Scientist: The target is a DUF4240 domain-containing protein from Paenibacillaceae, possibly just one domain of it, and the binder is a nanobody.

Target sequence: MYKFFWRITKYDPTNRIKGVYKNEEWTSISEVGKVFSAEKFLLEHYLETESLYVTAINLIMNENNLNTIQVVDLEKYYFDVEKAEFHSIYTDEMKSVYNSVKNGDHIPVYELKLLSQLILREKIWCKFQSREMFVHFGFDYYMYIGSVKECNDSLIKISSSGLFVESFESPYLEE

Starting nanobody: EVQLVESGGGVVQPGGSLRLSCVASRIDLSRHRMAWYRQTPGNQRDWLATITSSGSTYYADSVKGRFTVSRDNAKNTVYLQMNSLRPEDTALYYCRDYPYDYWGQGTLVTVSS

In silico complex, binder last:
Amino acid sequence: MYKFFWRITKYDPTNRIKGVYKNEEWTSISEVGKVFSAEKFLLEHYLETESLYVTAINLIMNENNLNTIQVVDLEKYYFDVEKAEFHSIYTDEMKSVYNSVKNGDHIPVYELKLLSQLILREKIWCKFQSREMFVHFGFDYYMYIGSVKECNDSLIKISSSGLFVESFESPYLEE
Amino acid sequence: EVQLVESGGGVVQPGGSLRLSCVASRIDLSRHRMAWYRQTPGNQRDWLATITSSGSTYYADSVKGRFTVSRDNAKNTVYLQMNSLRPEDTALYYCRDYPYDYWGQGTLVTVSS
Repeated sequence: MYKFFWRITKYDPTNRIKGVYKNEEWTSISEVGKVFSAEKFLLEHYLETESLYVTAINLIMNENNLNTIQVVDLEKYYFDVEKAEFHSIYTDEMKSVYNSVKNGDHIPVYELKLLSQLILREKIWCKFQSREMFVHFGFDYYMYIGSVKECNDSLIKISSSGLFVESFESPYLEE
Repeated sequence: EVQLVESGGGVVQPGGSLRLSCVASRIDLSRHRMAWYRQTPGNQRDWLATITSSGSTYYADSVKGRFTVSRDNAKNTVYLQMNSLRPEDTALYYCRDYPYDYWGQGTLVTVSS
């Protein structure tokens, strides 16, 4: 069914030795304000990377001619936007999607953007799935995408944007 | 305060087995995604296995087929069954909850002849 598998992340593979990532880098929005490699990690840096991940998903959806994708294995975590660190980045639309999304829903691209942001900010976890492609999220800001199509145009754009694309089978595949 | 306490580490010969436990207090693990990591000196923590709140399990390639994660919600405990252990499995093993990002203190596993 799926023929092509990628790990698409901000992590440069040259910093990985025998499968272990060696570089000192942030792994979560909760680390905004901490220092990595003598530079303070700022919210704007986080949002820039988040946007690249969301764009990568959208590019591969477009190359597969998808307007919707299914939410599976949905888990929602307690989330109070008024108490959230950086509450200004959580819009009314995001709160609406958080409240309304249900396991098994087929969602359009706009809601997928919002839901992806919520997943990357650790407020929700789920998989995105269709006959044509899937998106899986691991711990530590890892993302895995599989596709029936090779998606070369999308992969070039993703790599040019600053993310790293590796041939890698998702550890979140069901047998 | 939330606490995760790992136990069950020890010294074992190559090819041996060990079962690690992670007991939680002050959180209900049944609603949380839990993970096992390991760390060797000078390295970042390395993700090994995840168990979701619904009981689905996922594994890194380095341990797939040898390690099994499970949970006992009545005991608020997550387990890592480690079989066919190798010297390269020697590490400090941690459990982690999601979404609150709590970590345990770790339990040491040494695989040597």

What is the site like?

Colleague: It is mostly loops, with the target's K127 and F139 on strands. It mixes aromatic residues, such as Y77, W125 and Y172, with acidic ones, such as E75 and D140. Numbering runs sequentially along each chain, without an antibody scheme. All structures and outcomes here are model predictions, so experiments might show something different.

Scientist: Taking the starting nanobody as the baseline, does binding survive P99→Q in CDR3 intact?

Colleague: No, it is predicted to weaken greatly. The binder's P99 rests against the target's Y77, and with glutamine the model cannot place the binder reliably. Proline restrains the backbone and offers a nonpolar ring, so a flexible, polar replacement may sacrifice both loop shape and packing.

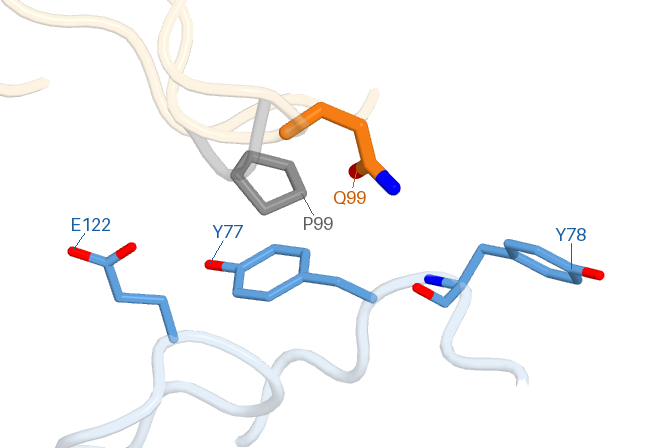
P99→Q overlaid on the baseline pose near the target's Y77, Y78 and E122, with the old side chain gray, the new one orange and target residues blue. In every panel, a dashed line is a polar contact in that particular model; some don't hold up in repeat predictions, and the text doesn't count them.

Scientist: Could Y98→L/P99→H cost the binder some of its grip?

Colleague: Yes, the modelled grip loosens sharply. The binder's Y98 lies against the target's Y77, E122 and F139, and this variant has no dependable pose. Leucine lacks tyrosine's flat ring and histidine lacks proline's rigidity, so either change could be responsible.

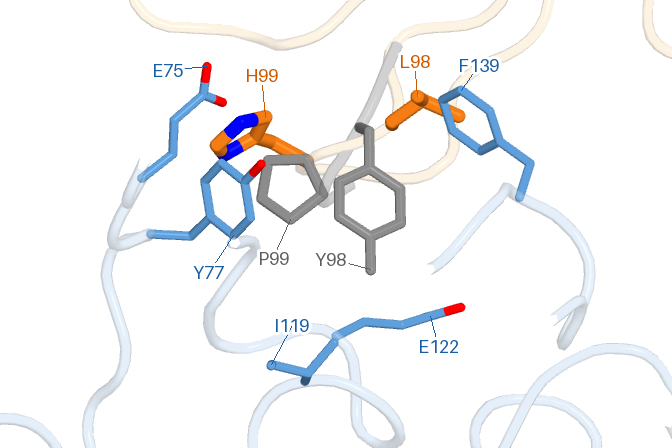
Y98→L/P99→H overlaid on the baseline pose, near the target's Y77, E122 and F139.

Scientist: Is Y98→I/P99→F favourable or unfavourable for binding?

Colleague: Unfavourable, in the prediction. The placement is again uncertain, so I can't describe new contacts. Both replacements are hydrophobic, which suggests that nonpolar bulk alone doesn't reproduce the fit of the original pair around the target's Y77.

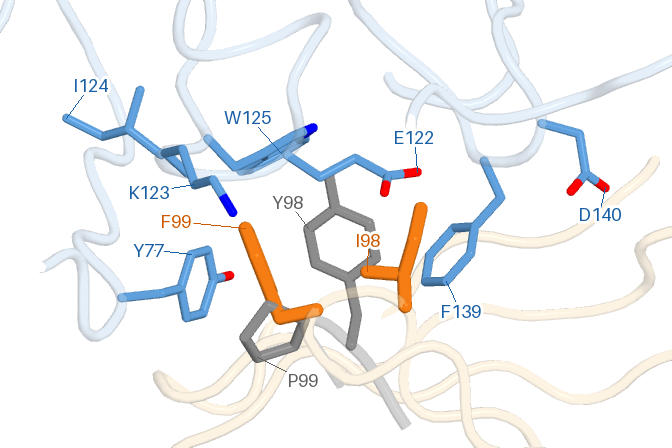
Y98→I/P99→F with the target's Y77, E122, W125 and F139.

Scientist: With S54→H/R96→M, is binding tightened or loosened?

Colleague: Loosened a great deal, by the look of the prediction. The binder's S54, in CDR2, only grazes the target's E75, whereas its R96, in CDR3, leans on the target's F139 and forms a salt bridge with D140. No convincing pose emerges. Methionine cannot supply that positive charge, which makes it my suspect, though the histidine may contribute.

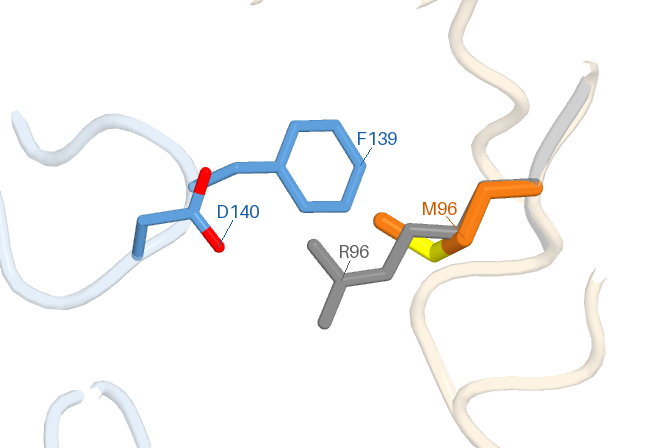
R96→M overlaid on the baseline pose, beside the target's F139 and D140.

Scientist: Can you tell me how binding shifts, if at all, with R96→Y alone?

Colleague: Predicted binding shifts far downward, and the binder has no well-defined position. In principle tyrosine could pack against the target's F139, but it cannot form the salt bridge to D140. Lost charge or an ill-fitting ring could explain it, so the baseline keeps its arginine.

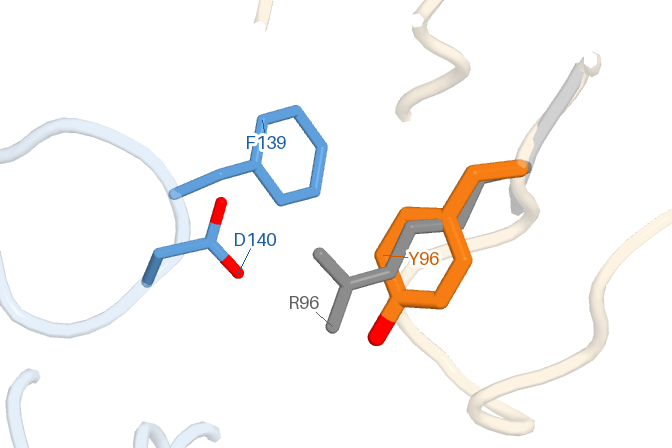
R96→Y overlaid on the baseline pose, beside the target's F139 and D140.

Scientist: Does binding survive R33→I/P99→H intact?

Colleague: No, it is expected to be much weaker. The binder's R33, in CDR1, lies against the target's W125 and F139, and the model finds no trustworthy arrangement for the variant. Because replacing P99 is already costly on its own, this says little about the isoleucine.

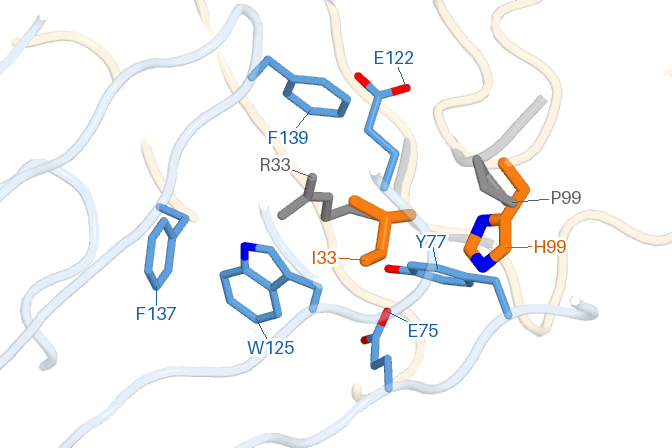
R33→I/P99→H overlaid on the baseline pose, near the target's Y77, W125 and F139.

Scientist: Could R33→I/T50→I cost the binder some grip?

Colleague: No, the predicted grip tightens, and this becomes the baseline. The binder's I33 keeps arginine's contacts with the target's W125 and F139 and adds E75 and Y77. In CDR2, T50 meets only the target's F139, while I50 also reaches Y172. The binder's Y98 picks up the target's W125 as well. Branched nonpolar side chains plausibly fit this aromatic patch more snugly, but the credit belongs to the pair.

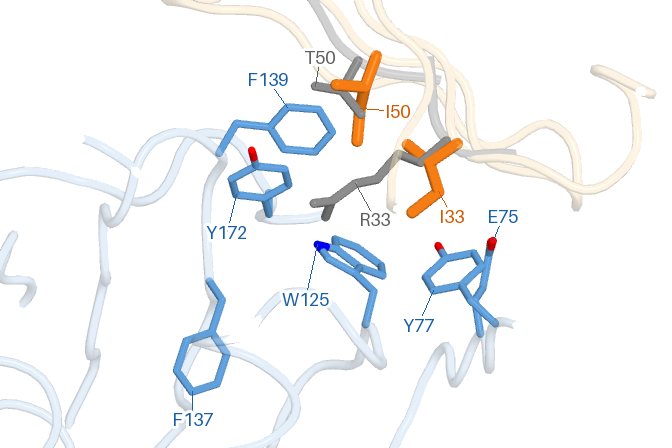
R33→I/T50→I among the target's E75, Y77, W125, F139 and Y172.

Scientist: Is S56→K, in CDR2, favourable or unfavourable?

Colleague: Favourable, as modelled, so it joins both isoleucines in the baseline. Serine makes no lasting contact with the target, whereas lysine lies against the target's D73 and E174 and forms salt bridges with them. Its reach and positive charge seem to suit that acidic pair, and the gain comes even though the binder's I33 slips off the target's Y77.

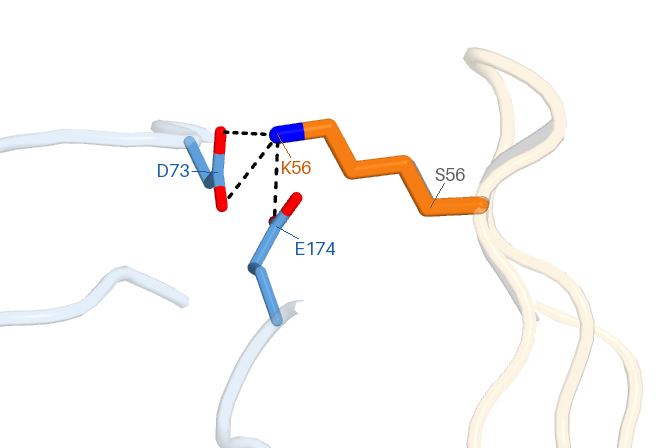
S56→K with the target's D73 and E174.

Scientist: With I50→E/Y98→I, is binding tightened or loosened?

Colleague: Greatly loosened, according to the model, which gives no reliable pose. Glutamate would put a negative charge where the binder's I50 meets the target's F139 and Y172, probably a poor setting for it. The variant also removes the ring that the binder's Y98 lays against the target's Y77, E122 and F139, so I can't divide the blame.

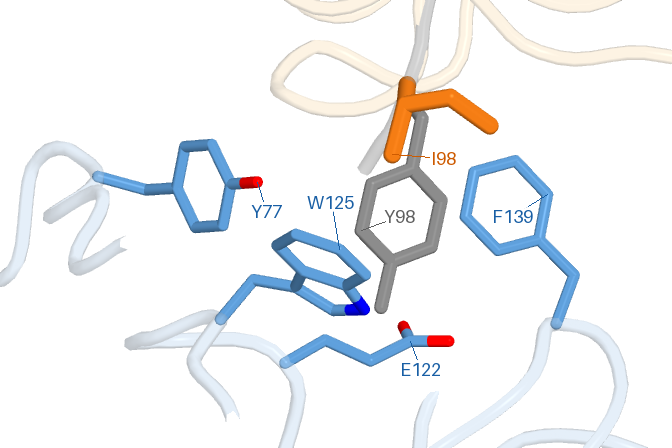
Y98→I overlaid on the baseline pose, near the target's Y77, E122, W125 and F139.

Scientist: How does binding shift, if at all, with Y58→K in CDR2?

Colleague: It shifts steeply downward in the prediction. The baseline's Y58 hydrogen-bonds to the target's K127 and E174 and packs against Y172, while lysine holds no consistent contact. The binder moves, and its A35 and Y37 leave the target's F139. New contacts, such as the binder's R31 with the target's Y78, don't compensate. I infer that the tyrosine helps set the orientation, and that a positive charge may be awkward near the target's K127.

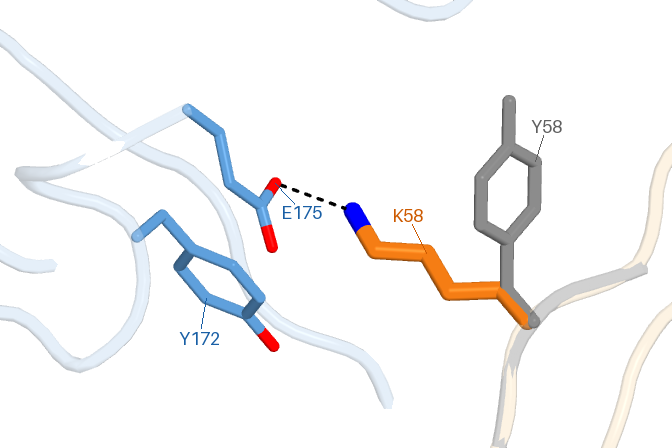
Y58→K with the baseline binder overlaid on the new pose, near the target's Y172 and E175.

Scientist: Does binding survive K56→H intact?

Colleague: No, the computed binding weakens, so lysine stays. Histidine hydrogen-bonds to the target's E174 but loses D73 and the salt bridges. It is shorter and mostly uncharged at neutral pH, which supports the idea that this position benefits from both reach and charge.

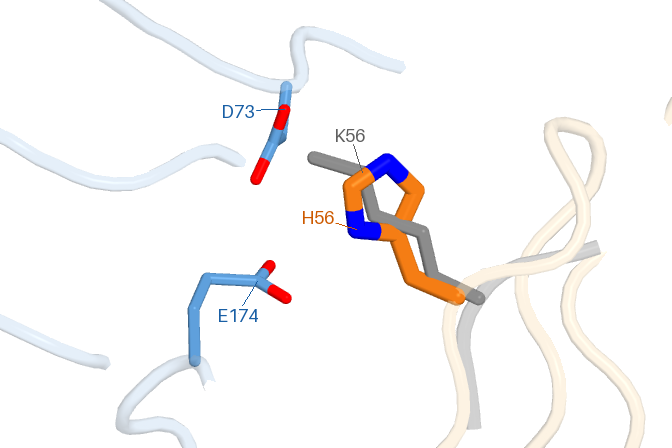
K56→H with the target's D73 and E174.

Scientist: Could Y59→L/P99→R cost the binder some grip?

Colleague: Yes, it is predicted to lose a great deal, and its placement becomes unclear. The binder's Y59, in CDR2, merely brushes the target's P171. Losing the proline against the target's Y77 is the likelier cause, given the earlier changes at that position, though the leucine isn't tested separately.

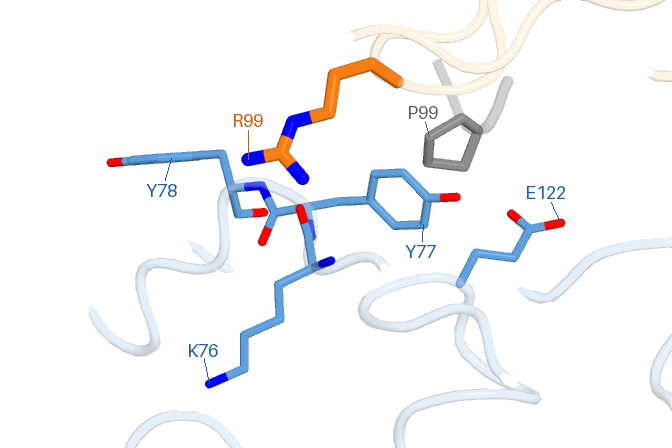
P99→R overlaid on the baseline pose, near the target's Y77, Y78 and E122.

Scientist: Is Y98→F favourable or unfavourable?

Colleague: Neither; it looks neutral in the prediction, and the baseline keeps tyrosine. Phenylalanine preserves the packing against the target's Y77, E122 and F139 and also touches W125. The hydroxyl therefore seems dispensable. The ring may be what counts, although the leucine and isoleucine variants all carry a second change.

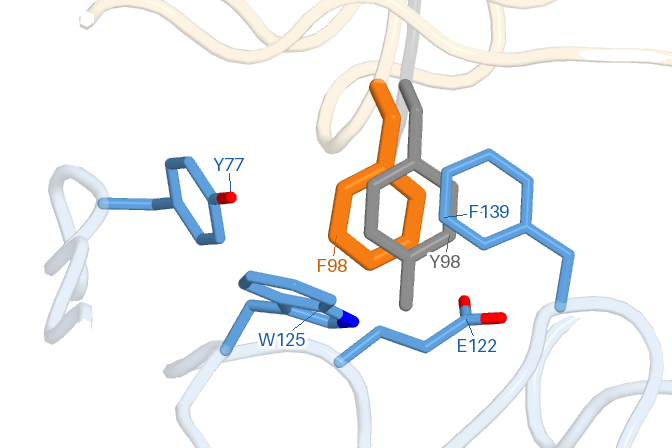
Y98→F among the target's Y77, E122, W125 and F139.

Scientist: With I50→T/Y59→S, is binding tightened or loosened?

Colleague: Seemingly neither, as computed, so the baseline stands. Threonine keeps the target's F139 but gives up Y172, and serine, like the tyrosine it replaces, only skims the target's P171. The binder's Y58 also loses its hydrogen bond to the target's E174. These losses carry no apparent cost, which the contacts don't explain. It hints that I33 matters more than I50 in the earlier gain, but the accompanying serine leaves that open.

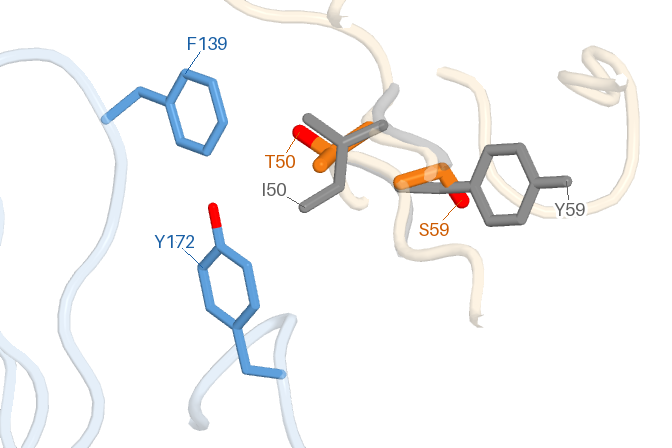
I50→T/Y59→S with the target's F139 and Y172.

Scientist: And how does binding shift with S53→G/Y58→V, both in CDR2?

Colleague: Downward, the model predicts. Glycine keeps the backbone hydrogen bond to the target's E75 but lacks serine's side-chain bond to it. Valine packs against the target's P171 and Y172, yet cannot make tyrosine's hydrogen bonds to K127 and E174. The binder's W47 also leaves the target's Y172, and its K56 stops packing against E174. Lost polar contacts at either changed position could account for the decline.

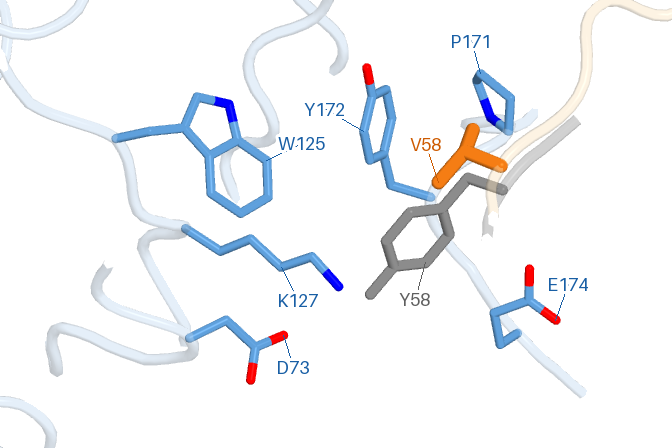
Y58→V near the target's K127, P171, Y172 and E174.

Scientist: Which design comes out best overall?

Colleague: The one carrying R33→I/T50→I/S56→K. It is predicted to bind far better than the starting nanobody, with moderate confidence in the modelled interface.

Final nanobody: EVQLVESGGGVVQPGGSLRLSCVASRIDLSRHIMAWYRQTPGNQRDWLAIITSSGKTYYADSVKGRFTVSRDNAKNTVYLQMNSLRPEDTALYYCRDYPYDYWGQGTLVTVSS

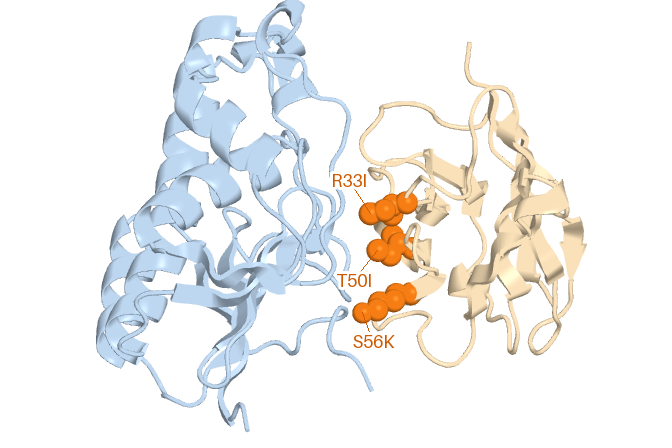
The final complex, with the target pale blue, the binder pale orange and the side chains from R33→I/T50→I/S56→K as orange spheres.

Scientist: So what does this target want from a binder?

Colleague: The predictions favour nonpolar packing around the target's F139, W125 and Y172, supplied by the binder's I33, A35, W47 and I50, with threonine apparently tolerated at 50. In CDR3 they favour arginine at 96, proline at 99 and an aromatic ring at 98, either tyrosine or phenylalanine. R96 pairs with the target's D140 in the starting model but is not a steady contact in the final one, so its role there is less certain.

Around that core, they favour a long, positive side chain at binder position 56 for the target's D73 and E174, and tyrosine at 58 for the target's K127, Y172 and E174. Serine at 53, bonded to the target's E75, is worth keeping on weaker evidence, while binder position 59 looks tolerant. They argue against replacing the binder's P99, R96 or Y58 and, more tentatively, against an aliphatic residue at 98 or a negative charge at 50.